# Side-chain swaps in a nanobody against an FeS cluster biogenesis domain-containing protein

The target is an FeS cluster biogenesis domain-containing protein.

Target sequence: MIADNIIIMMCITDEATGIIQEMQKEMTPDLYLTLFSGGVGCGAPVIKLEMKPALEDDIIENISGFEIRIRPAIMKFLPDAEILVEDTFWGKKLKVKTVYGCR

Starting nanobody: QVQLVESGGGLVQAGGSLRLSCAASGSTFRILSRGWYRQAPGKQRELVAVIKKDGSTNYADSVEGRSTISSDNAKNTVYLQLSSLKPEDTAVYYCNAELLFPRETPFIMAYWGQGTQVTVSS

Folding the sequences together gives this model.
Amino acid sequence: MIADNIIIMMCITDEATGIIQEMQKEMTPDLYLTLFSGGVGCGAPVIKLEMKPALEDDIIENISGFEIRIRPAIMKFLPDAEILVEDTFWGKKLKVKTVYGCR
Amino acid sequence: QVQLVESGGGLVQAGGSLRLSCAASGSTFRILSRGWYRQAPGKQRELVAVIKKDGSTNYADSVEGRSTISSDNAKNTVYLQLSSLKPEDTAVYYCNAELLFPRETPFIMAYWGQGTQVTVSS
């Protein structure tokens, strides 16, 4: 139990847990919850959690009971990150807050 | 369950045209925006075009004047018409949608398609 037993130090808020559970009810066979870079801000990637097709080099982790795929390039930005809920005019939206970049 | 299904890719000669389609299907949701992105081998994914719920559109400089994004809301389908195709347009084209799910607590989720290959030969 060496490499892939290192738990990524991420948190998911209770509110975000509820939203993720609802998102999983809308999953299709070809799409997976995925952490990835949505762009670059303040010298670091802007991390997003969205439903995306799998890639062969994805890292698969269990985070707070959810199977989540991670693009390898962003792994180093995930320690101490938080998955939380942002309120928008239309509804609630998942947000990933990292200790890098602007947020 | 929600699915985004892309079609219309393929091999085309330079100067030609293609129309890509992306249909959204599944249970209860509402579409807030739809878009097309592309990724060539060894390059980062880039926006091609987006159309929002209010009908407003935005295009990447690299395809402006050669592309048109449009929607058929009755079919939950977005189209990308590409014309005057160049070899540098060769890429996997991905459909994207931001969907509102009107649950007891409404939530927004972004979806991506599996992609469709467009290859432009000279």

All structures and binding effects described here are computed predictions, not measurements.

## K53->I

Q: The binder's K53 (numbered sequentially along the chain) sits in CDR2 and grazes target W90. What does isoleucine do here?

A: The swap is expected to enhance affinity and is kept. I53 also only grazes W90, while binder Q1 and M109 gain contacts with target P29 and L94, respectively. A nonpolar neighbor may suit tryptophan, though the local contacts hardly explain the gain.

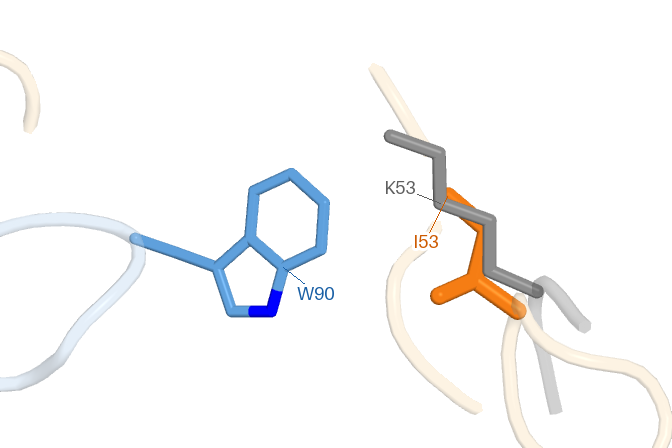
K53->I beside target W90, with the old side chain gray, the new one orange and the target blue. Dashes in these pictures mark polar contacts in a single prediction; the text follows the consensus of the predictions, so the two can differ.

## A110->N

Q: In CDR3, A110 rests against target E50 and shares a backbone hydrogen bond with target M51. How does the larger, polar asparagine fare?

A: It is predicted to stabilize the complex and carries forward. N110 keeps those contacts, and binder M109 now also reaches E50. The amide may suit this charged patch.

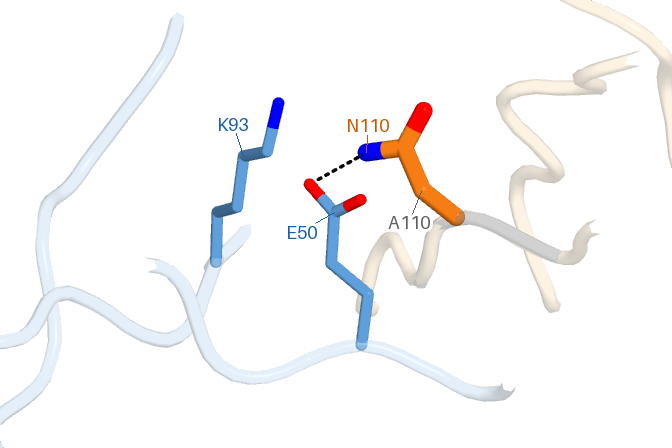
A110->N with target E50 and K93.

## R30->I/I108->V

Q: R30 in CDR1 brushes target W90. I108 in CDR3 lies against target W90, G91 and K93, and its backbone bonds to that of K92. What follows from isoleucine at 30 and valine at 108?

A: This mutant is expected to enhance affinity and becomes the best design so far. I30 has no lasting contact, and V108 gives up only G91. Binder F107 gains target K92, while binder Y111 loses target T28. Less charge or less bulk near W90 might help, but the effects cannot be separated.

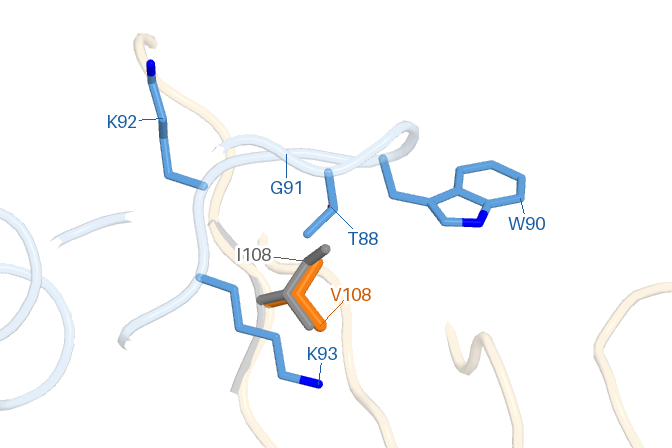
I108->V among target T88, W90, G91, K92 and K93.

## F101->L

Q: F101 in CDR3 leans on E26 in a target helix. What happens when leucine replaces it?

A: Reduced affinity is expected, so F101 stays. L101 makes no steady contact, and binder F107 loses target E22. Leucine probably lacks the ring's reach and broad face.

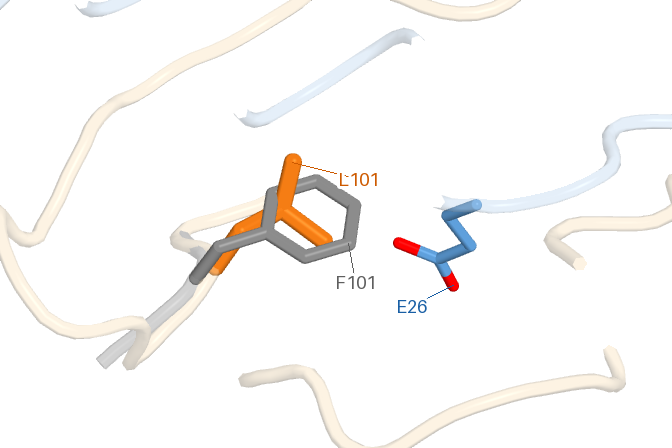
F101->L with target E26.

## Y111->F

Q: Y111 in CDR3 packs against target L31 and M51. What comes of removing its hydroxyl?

A: Predicted stability is about the same, and Y111 is retained. F111 keeps these partners and adds target M23, while binder Q1 gains a hydrogen bond to target M27 and contact with T28. The ring seems to matter more than the hydroxyl on this nonpolar patch.

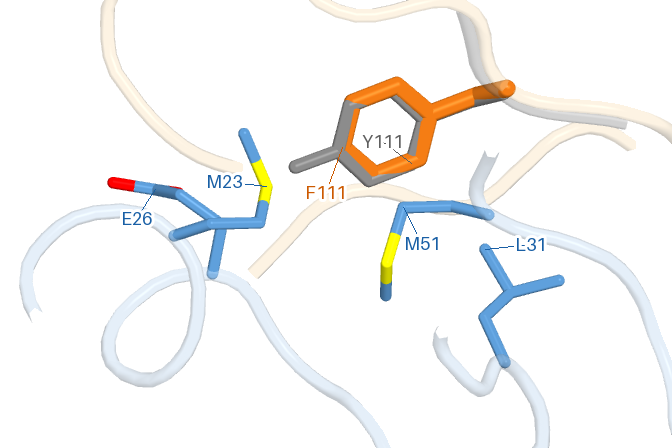
Y111->F with target M23, E26, L31 and M51.

## S27->Y/V108->K

Q: S27 in CDR1 hydrogen-bonds to target E26. Binder V108 touches target W90 and K93 and pairs with the K92 backbone. How do tyrosine and lysine fare in their places?

A: The pair is predicted to destabilize the complex greatly and is dropped. No reliable binding arrangement emerges. Tyrosine may crowd E26, or lysine may repel the target's lysines.

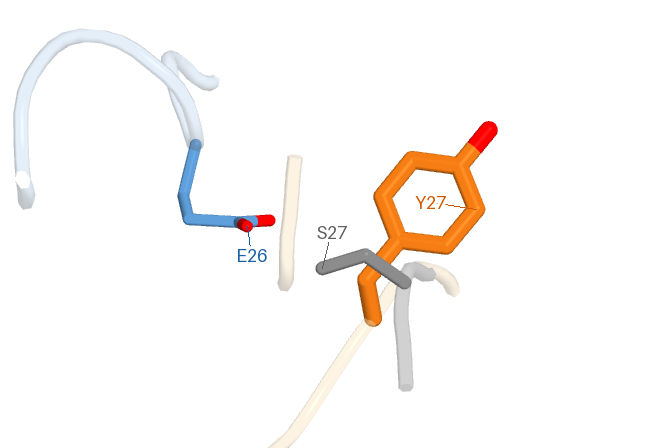
S27->Y near target E26, with the mutant overlaid on the earlier design's pose.

## S27->R/M109->H

Q: Binder S27 bonds to target E26, and M109 in CDR3 nestles among target M23, E50, M51 and L94. What if they become arginine and histidine?

A: These swaps are expected to reduce affinity sharply, and neither is kept. Neither new residue holds a target contact. Rigid, polar histidine may fit poorly where flexible methionine meets mostly nonpolar neighbors, though arginine's bulk could also be responsible.

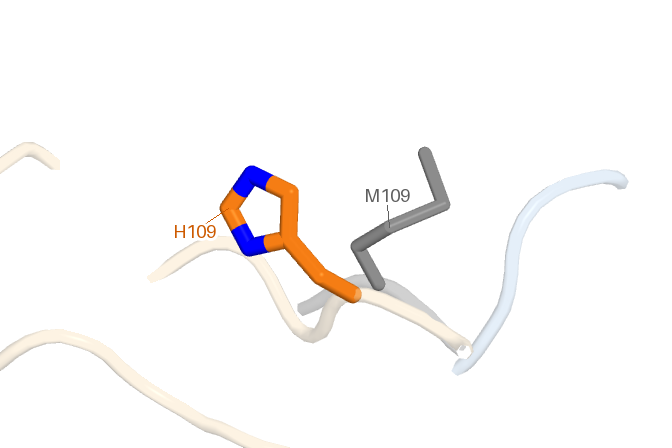
M109->H, with the old binder overlaid on the new pose and no target residue near enough to draw.

## L32->I

Q: L32 in CDR1 sits against target W90. What does moving its branch point do?

A: Expected affinity hardly changes, so L32 remains. I32 also touches W90, suggesting that either aliphatic shape serves.

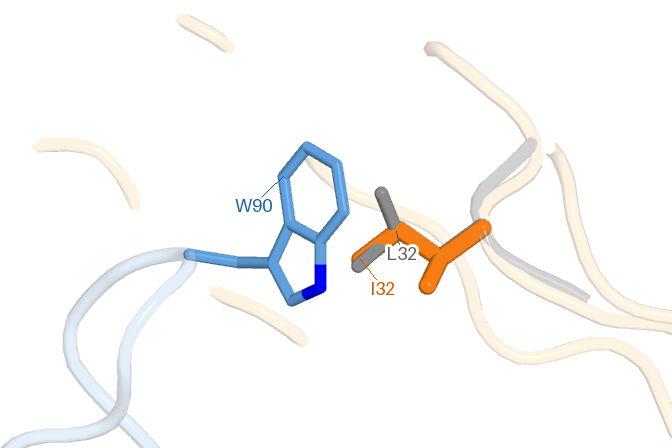
L32->I beside target W90.

## L100->F

Q: L100 in CDR3 also contacts target W90. How does an aromatic ring compare?

A: The complex is predicted to be about as stable, and L100 stays. F100 still meets W90. Binder R103 and V108 add packing against target E22 and G91, respectively, while binder F107 loses target K92. Hydrophobic contact appears sufficient here, with or without a ring.

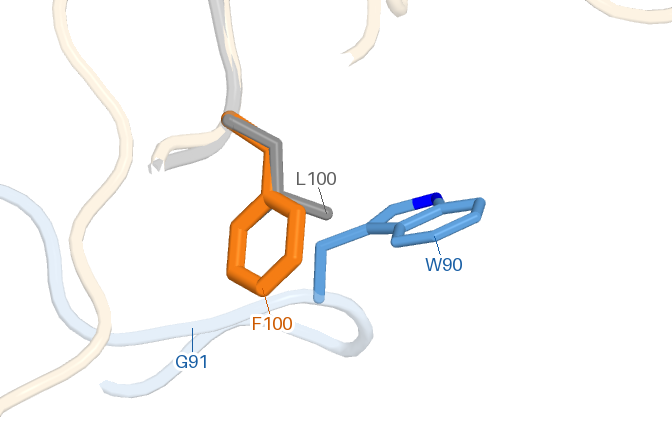
L100->F with target W90 and G91.

## S56->T

Q: S56 in CDR2 has no consistent target partner. What does threonine's extra methyl group bring?

A: No real change in affinity is expected, and the swap is not adopted. T56 likewise finds no partner, probably because it lies outside the interface.

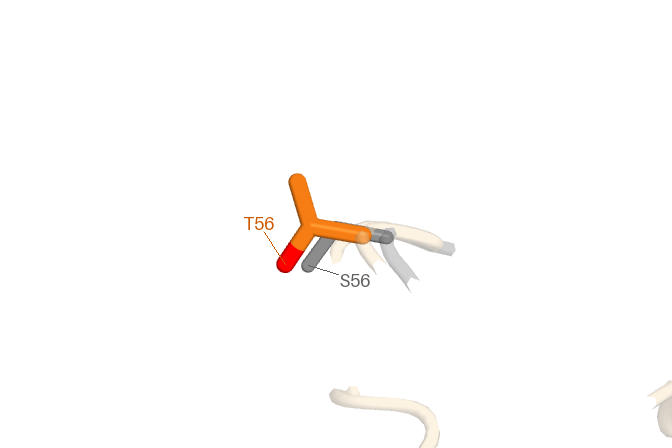
S56->T, with no target residue near enough to draw.

## V108->I/N110->P

Q: Binder V108 touches target W90 and K93 and pairs with the K92 backbone. In the best design so far, binder N110 touches target E50, pairs with the M51 backbone and also hydrogen-bonds to K93. What do isoleucine and proline do?

A: They are predicted to destabilize the complex strongly and are discarded. I108 keeps its backbone bond but trades W90 and K93 for target G91. P110 retains only E50, and binder F107 loses target K92. Proline has no backbone NH to donate, and earlier designs accommodate I108, so proline is the likelier cause, though it is not tested alone.

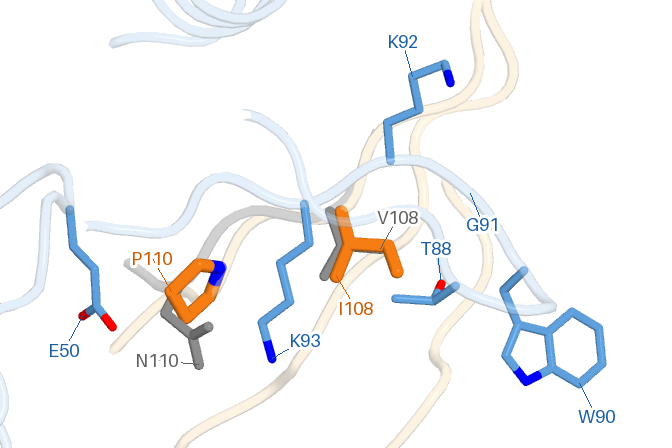
V108->I/N110->P with target E50, T88, W90, G91, K92 and K93.

## E98->S/R103->Y

Q: In CDR3, E98 forms a salt bridge with target K93, and R103 does so with target E22 and E26. What happens with neutral serine and tyrosine?

A: The mutant is expected to reduce affinity greatly and is set aside. It cannot be placed on the target with confidence. Lost charge pairing is a plausible reason, though each swap's share is unknown.

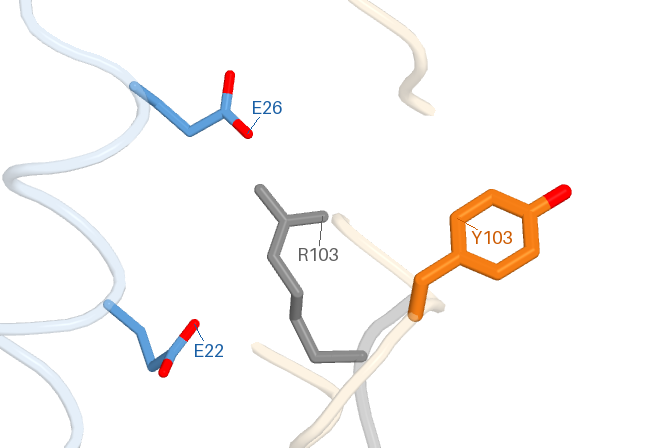
R103->Y near target E22 and E26, overlaid on the earlier design's pose.

## F101->P/N110->D

Q: Binder F101 rests on target E26, while binder N110 engages target E50, M51 and K93. How do proline and aspartate compare?

A: A much less stable complex is predicted, so both swaps are left behind. The binding geometry is uncertain. Proline removes the aromatic ring and may bend CDR3, while aspartate may repel E50 despite the nearby K93.

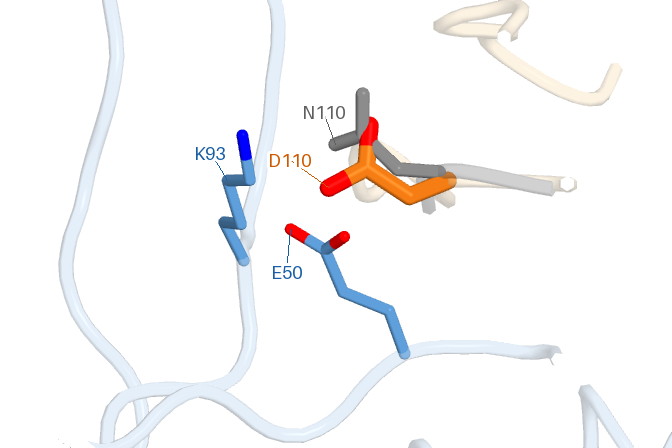
N110->D near target E50 and K93, overlaid on the earlier design's pose.

## R103->K

Q: Binder R103 forms salt bridges with target E22 and E26 and also lies against E26. What if lysine supplies the charge?

A: Affinity is expected to stay about level, and R103 remains. K103 keeps only the E26 salt bridge, suggesting that a positive charge near E26 is enough.

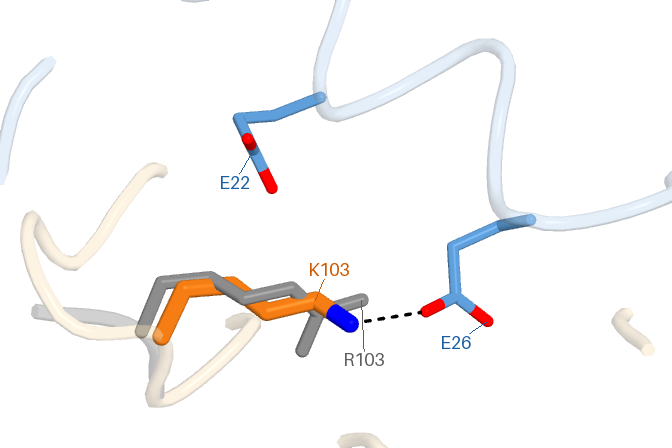
R103->K with target E22 and E26.

## I53->L

Q: In the best design so far, I53 in CDR2 packs against target W90. What does leucine change?

A: Predicted stability is essentially unchanged, and I53 is kept. L53 meets W90 too, so the exact branching seems unimportant.

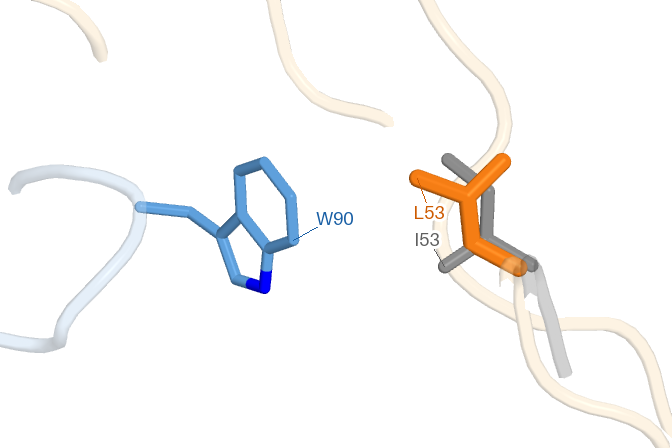
I53->L beside target W90.

## F107->N/N110->G

Q: F107 in CDR3 spans target I19, E22, M23 and K92, and binder N110 contacts target E50, M51 and K93. What results from asparagine at 107 and glycine at 110?

A: The swaps are predicted to destabilize the complex severely and are rejected. No dependable pose is found. Losing the ring may uncover a hydrophobic patch, and glycine may loosen the backbone pairing, but neither effect is isolated.

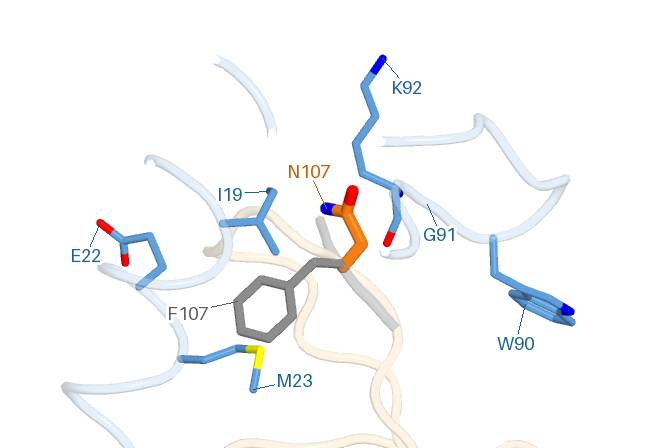
F107->N near target I19, E22, M23 and K92, overlaid on the earlier design's pose.

## K53->I/A110->N/R30->I/I108->V

The best design overall carries these swaps, which together are expected to enhance affinity greatly over the starting nanobody.

Final sequence: QVQLVESGGGLVQAGGSLRLSCAASGSTFIILSRGWYRQAPGKQRELVAVIKIDGSTNYADSVEGRSTISSDNAKNTVYLQLSSLKPEDTAVYYCNAELLFPRETPFVMNYWGQGTQVTVSS

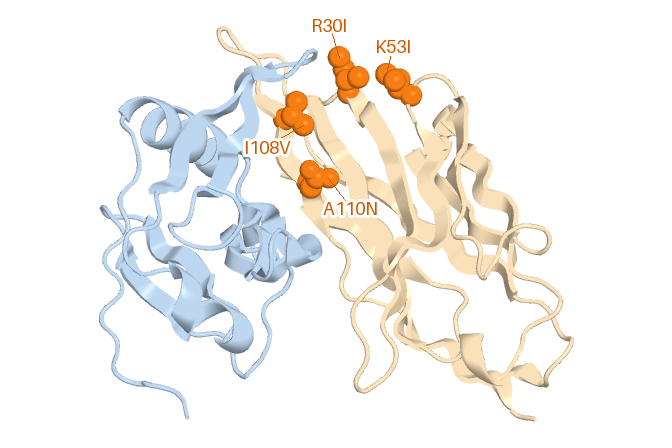
The final complex, with the target pale blue, the binder pale orange and side chains that differ from the start as orange spheres.

## What this target wants from a binder

The predictions favor an interface carried by CDR3 and the adjoining framework. Binder P106 and V108 pair with the backbone of target K92, and binder N110 and W112 with that of target M51. At binder position 110, asparagine is preferred to alanine.

Around this pairing, the favored designs keep hydrophobic side chains at binder F107, M109 and Y111, with phenylalanine an equal at 111. At 101, phenylalanine is preferred to leucine. Binder positions 32, 53 and 100 meet target W90 and accept more than one nonpolar shape. The favored designs also set binder E98 against target K93, and binder S27 and a positive residue at 103 against target E26.

The predictions argue for caution with proline, aspartate or glycine at 110, polar or charged residues at 107 to 109, bulky residues at 27, proline at 101, and neutralizing 98 and 103. Each of these warnings comes from paired swaps, so none establishes the effect of one residue alone.